Nanobody variants against a Halobacteriovorax PBP domain-containing protein

The target is a PBP domain-containing protein from Halobacteriovorax.

Target sequence: MTFKVLLTFLILFTCHAIPAKDYLVVSNKNKDIQNIDKELVKDIYLGSKLFWKNGSRIQPVHLPIDDKGFDTFLSNVVEMDTNQFLAYWRRKLFSGRAHPPKQISRVQDILKFVEENPDSIAVLPKKPKIDDSSLIIIELD

Starting nanobody, numbered sequentially rather than by an antibody scheme: QVQLQESGGGLVQAGGSLRLSCAASGSIDNGGIMGWYRQAPGKQREFVAISLGSVTDIAGSVKGRFTISRDNAKNTVYLQMNSLEPEDTAVYYCNVYGDGEQYWGQGTQVTVSA

Every structure, and every gain, loss or tie described here, is a computational estimate rather than a measurement.

The first variant changes the nanobody's isoleucine 50 to glycine, leucine 52 to isoleucine, serine 54 to tyrosine and tyrosine 97 to arginine. For predicted binding, the set is highly detrimental. Originally, Ile50 rests on the target's Leu86 and Arg90, Leu52 on Ile65, Leu86 and Gln103, and Tyr97 on Leu93 and Pro100, while Ser54 hydrogen-bonds to target Asp66. The variant has no reliable pose, and no single replacement can be blamed.

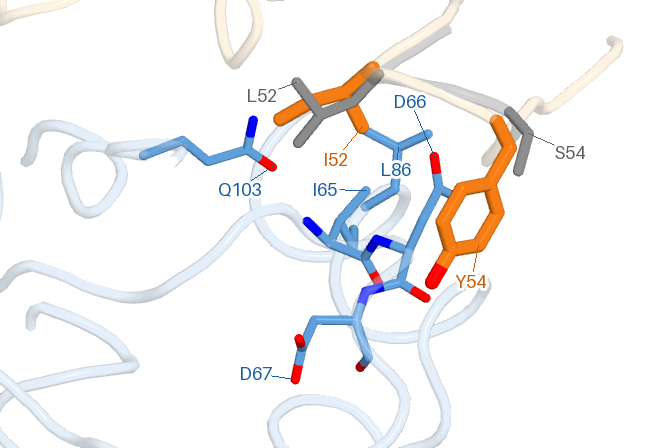
Serine 54 to tyrosine and leucine 52 to isoleucine, overlaid on the earlier pose near target Ile65, Asp66, Leu86 and Gln103, with old side chains gray, new ones orange and target residues blue. These views use one predicted model apiece and draw its polar contacts as dashes; a bond that most other predictions lack is treated as absent in the text.

With serine 54 to asparagine and tyrosine 97 to serine, the nanobody is computed to bind far less favorably than the baseline, still the starting design. No dependable complex emerges. Serine probably cannot match the ring's cover of target Leu93 and Pro100 or its hydrogen bond to His99, though asparagine may also disturb the bonds to Asp66.

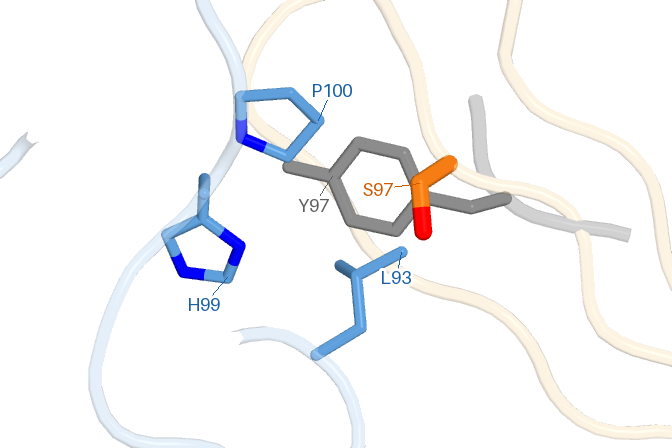
Tyrosine 97 to serine, with target Leu93, His99 and Pro100.

Leucine 52 to isoleucine, taken alone, gives a large predicted loss. The contacts of this CDR2 position with target Ile65, Leu86 and Gln103 give way to an uncertain pose. The two side chains are isomers, so shape is the likely cause: isoleucine branches right beside the backbone.

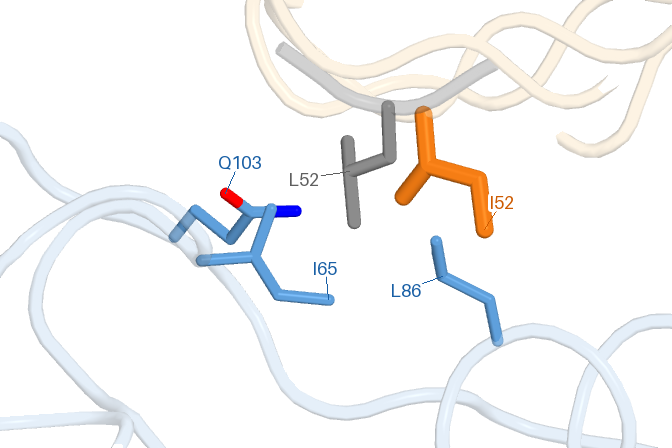
Leucine 52 to isoleucine, with target Ile65, Leu86 and Gln103.

For modelled binding, leucine 52 to glutamine is beneficial. Gln52 keeps the packing against target Ile65 and Leu86 and adds a hydrogen bond to Gln103. Like leucine, it has no branch beside the backbone, and its amide tip appears to suit the polar neighbor better. This variant becomes the baseline.

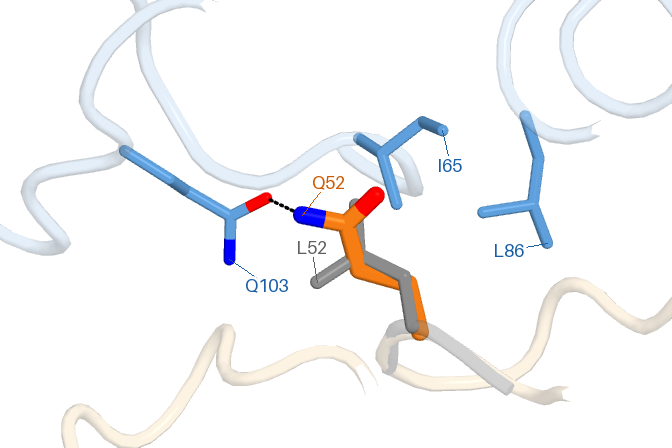
Leucine 52 to glutamine, with target Ile65, Leu86 and Gln103.

Isoleucine 33 to threonine, serine 51 to proline, valine 55 to isoleucine and threonine 56 to isoleucine are together strongly detrimental to expected binding. In the baseline, Ile33 lies against target Leu86, Ser51 grazes it, Val55 nestles among Ile65, Asp66, Thr82, Asn83 and Leu86, and Thr56 makes a backbone hydrogen bond to Asn83. The variant cannot be placed with confidence. Proline could distort CDR2, or the larger residue at 55 could crowd its niche.

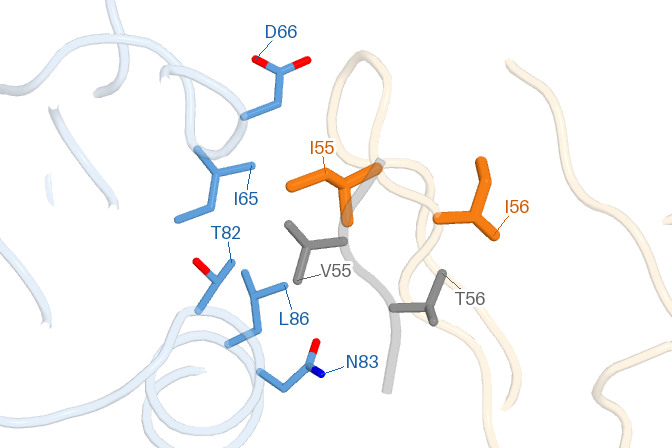
Valine 55 to isoleucine and threonine 56 to isoleucine, with target Ile65, Asp66, Thr82, Asn83 and Leu86.

Computationally, the nanobody carrying aspartate 29 to serine binds comparably to the baseline. This CDR1 aspartate only brushes target Gln103, and serine makes no lasting contact, so little seems to be at stake. The baseline stands.

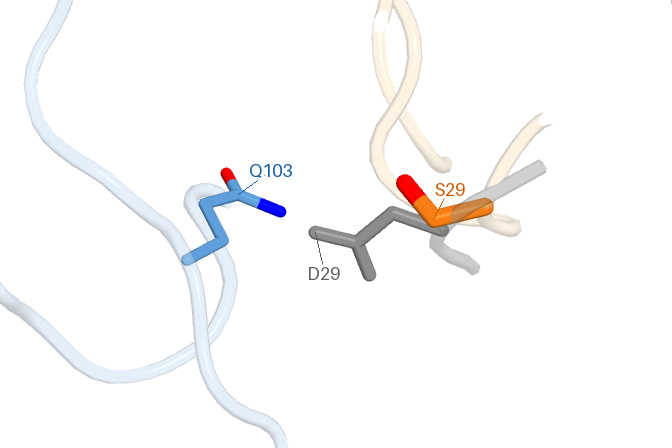
Aspartate 29 to serine, with target Gln103.

Combining glycine 31 to glutamate, aspartate 57 to tyrosine, tyrosine 97 to aspartate and aspartate 99 to leucine yields a steep predicted loss. Gly31 scarcely meets the target, but the other replacements remove Asp57's salt bridge to target Arg90, Asp99's to target Lys102, and the ring covering Leu93 and Pro100. Any of these might explain the lack of a credible pose.

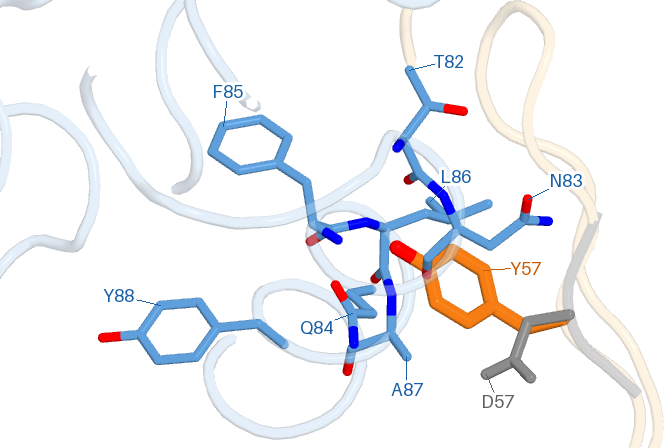
Aspartate 57 to tyrosine, overlaid on the earlier pose beside target residues Thr82 through Tyr88.

Glycine 31 to tyrosine is inconsequential for predicted binding. Where glycine just reaches target Gln103, the ring lies against both Pro64 and Gln103. The contacts do not explain why this extra packing brings no gain, and the replacement is not kept.

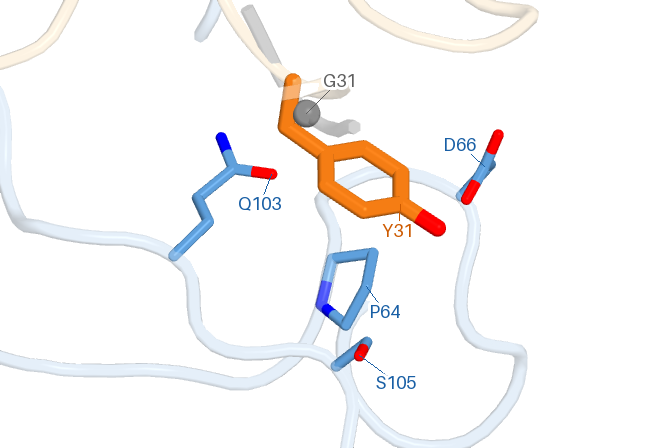
Glycine 31 to tyrosine, with target Pro64, Asp66, Gln103 and Ser105.

As far as modelled binding goes, glutamine 52 to isoleucine with serine 54 to lysine is very detrimental. The pair removes the side chains that hydrogen-bond to target Gln103 and Asp66, and no trustworthy pose remains. Lysine might have paired with Asp66, but its effect is obscured by an isoleucine that is already damaging alone.

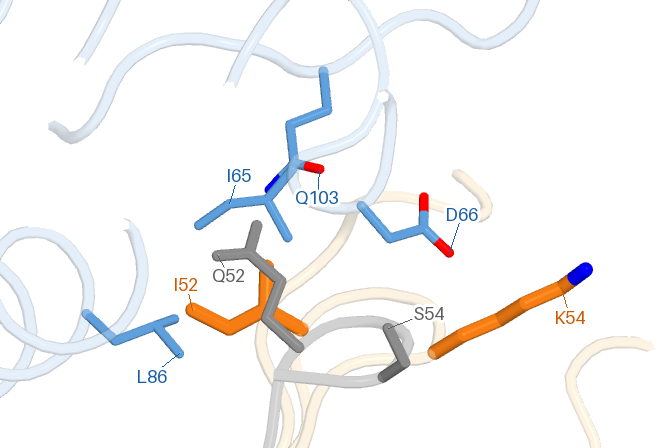
Glutamine 52 to isoleucine and serine 54 to lysine, with target Ile65, Asp66, Leu86 and Gln103.

The nanobody carrying glycine 100 to threonine is computed to bind less favorably than the baseline. Both residues only skim target His99, so contacts do not account for the loss. CDR3 may need a backbone conformation here that glycine adopts more easily.

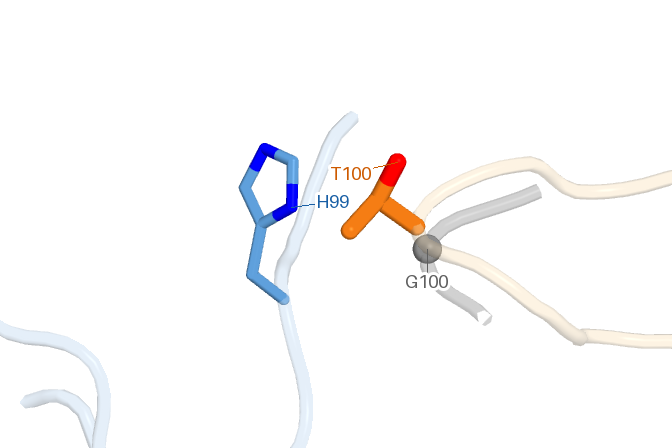
Glycine 100 to threonine, with target His99.

For isoleucine 50 to tyrosine with glycine 100 to leucine, the predicted result is a heavy loss. The complex is too uncertain to read. Tyrosine may be too bulky for Ile50's place against target Leu86 and Arg90, and leucine, near target His99, again removes the flexibility of glycine.

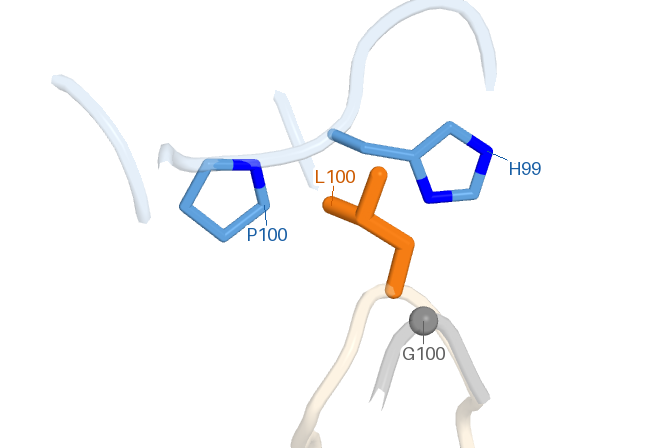
Glycine 100 to leucine, overlaid on the earlier pose near target His99 and Pro100.

Aspartate 29 to asparagine with tyrosine 97 to leucine is very harmful to expected binding, leaving no convincing pose. Position 29 hardly touches the target and tolerates serine, so suspicion falls on position 97. Leucine is hydrophobic, but offers target Leu93 and Pro100 no flat ring and His99 no hydroxyl.

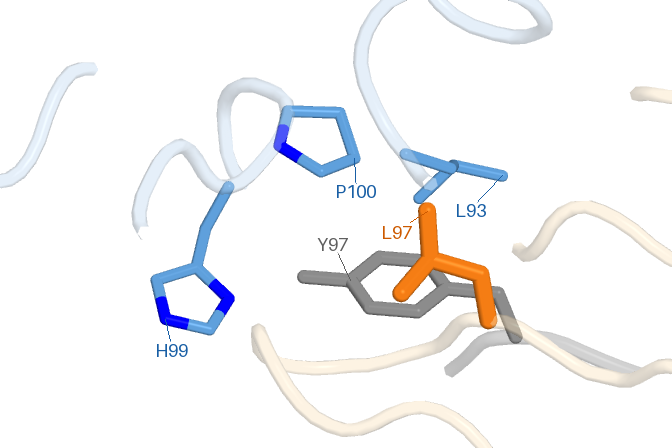
Tyrosine 97 to leucine, with target Leu93, His99 and Pro100.

In predicted binding, isoleucine 33 to phenylalanine with glycine 53 to serine is beneficial. Ile33 reaches only target Leu86, whereas Phe33 spans Leu86, Trp89, Leu93 and Pro100. Gly53 grazes target Asp66, whereas Ser53 hydrogen-bonds to Gln103. Packing on Leu86 also passes from the nanobody's Gln52 to its Asp57. Fuller hydrophobic cover and the new bond are both plausible causes, and both replacements enter the baseline.

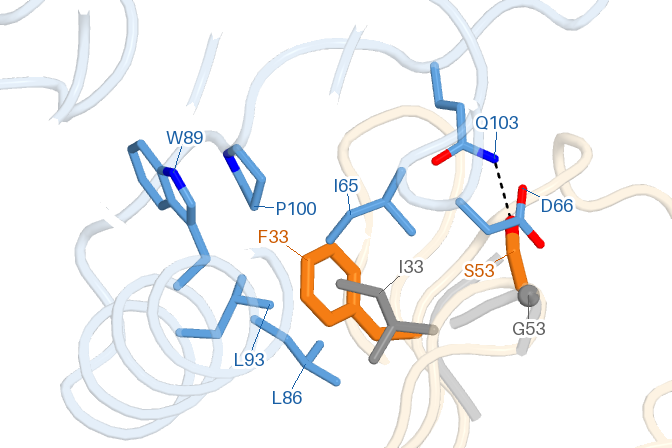
Isoleucine 33 to phenylalanine and glycine 53 to serine, with target Leu86, Trp89, Leu93, Pro100 and Gln103.

With isoleucine 50 to aspartate, serine 53 to arginine, serine 54 to lysine and aspartate 57 to phenylalanine, the nanobody is computed to bind far less favorably. New salt bridges do form, from Asp50 to target Arg90 and from Arg53 to target Asp66. However, position 50 leaves target Leu86, Lys54 loses serine's hydrogen bonds to Asp66, and Phe57 trades the original Arg90 bridge for packing on Asn83. The bonds from positions 52 and 53 to target Gln103 also go. The new charge pairs, even with added hydrogen bonds to target Ser105 and His99, apparently cannot make up for the lost fit.

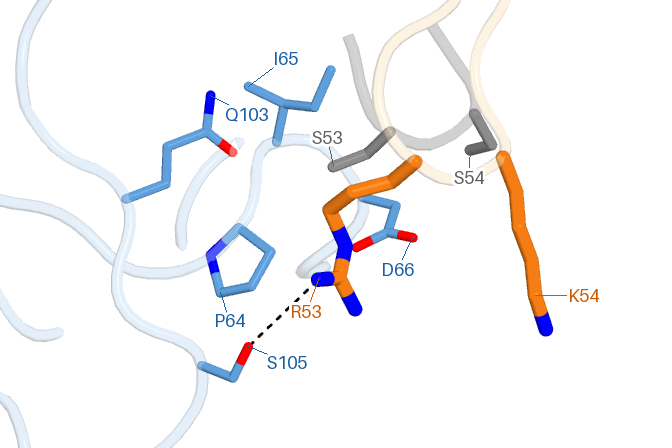
Serine 53 to arginine and serine 54 to lysine, with target Pro64, Ile65, Asp66, Gln103 and Ser105.

Glutamate 101 to arginine gives predicted parity with the baseline. Neither CDR3 side chain holds a contact with the target, which probably explains why reversing the charge matters so little. The baseline is unchanged.

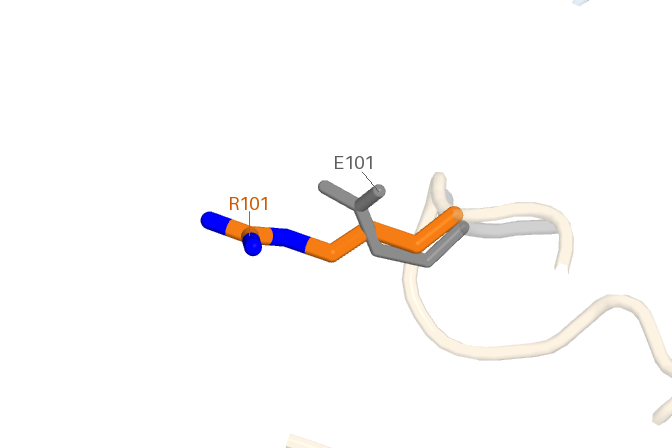
Glutamate 101 to arginine, with no target residue near enough to draw.

For modelled binding, asparagine 30 to serine, glycine 32 to aspartate, glycine 98 to glutamine and glutamate 101 to arginine are jointly beneficial. Position 30 goes from brushing target Gln103 and Ser105 to brushing only Gln103, and the other three have no stable contact before or after. Elsewhere, the nanobody's Gln102 gains packing on target Phe94, while its Phe33 leaves Trp89. The effect may be indirect, through loop shape, and cannot be assigned to one replacement. All four are kept.

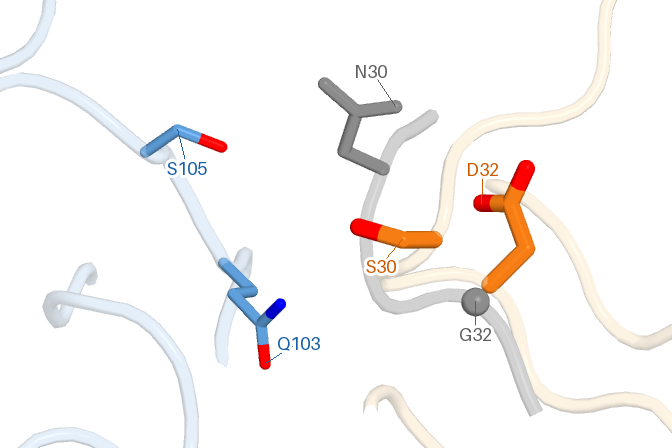
Asparagine 30 to serine and glycine 32 to aspartate, with target Gln103 and Ser105.

This variant is the best overall, with a confidently modelled interface and far better predicted binding than the start. It carries Ser30, Asp32, Phe33, Gln52, Ser53, Gln98 and Arg101.

Its sequence is: QVQLQESGGGLVQAGGSLRLSCAASGSIDSGDFMGWYRQAPGKQREFVAISQSSVTDIAGSVKGRFTISRDNAKNTVYLQMNSLEPEDTAVYYCNVYQDGRQYWGQGTQVTVSA

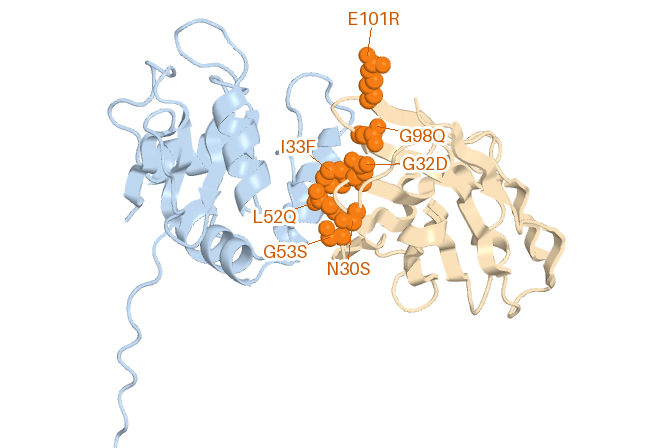
The whole final complex, target pale blue and nanobody pale orange, with side chains that differ from the start as orange spheres.

The predictions favor a binder that covers the target's Leu86, Leu93, Phe94 and Pro100 with hydrophobic, mostly aromatic side chains. Phe33, Ile50 and Tyr97 do much of this, with framework Tyr37 and Trp104 on target Phe94 and Phe47 against target Arg90. Around that patch, they favor acidic residues at 57 and 99 for target Arg90 and Lys102, small hydrogen-bonding residues at 53 and 54 for target Gln103 and Asp66, and a compact Val55 between target Ile65 and the helix bearing Asn83. Glutamine is preferred at 52, although its bond to target Gln103 is not evident in the final model.

The predictions argue directly against isoleucine at 52 and threonine in place of Gly100. Every variant that replaces Ile50, Ser54, Asp57 or Tyr97 also fares much worse, but always with other replacements present, so those warnings are less certain. The single changes at 29, 31 and 101 are tolerated without predicted benefit.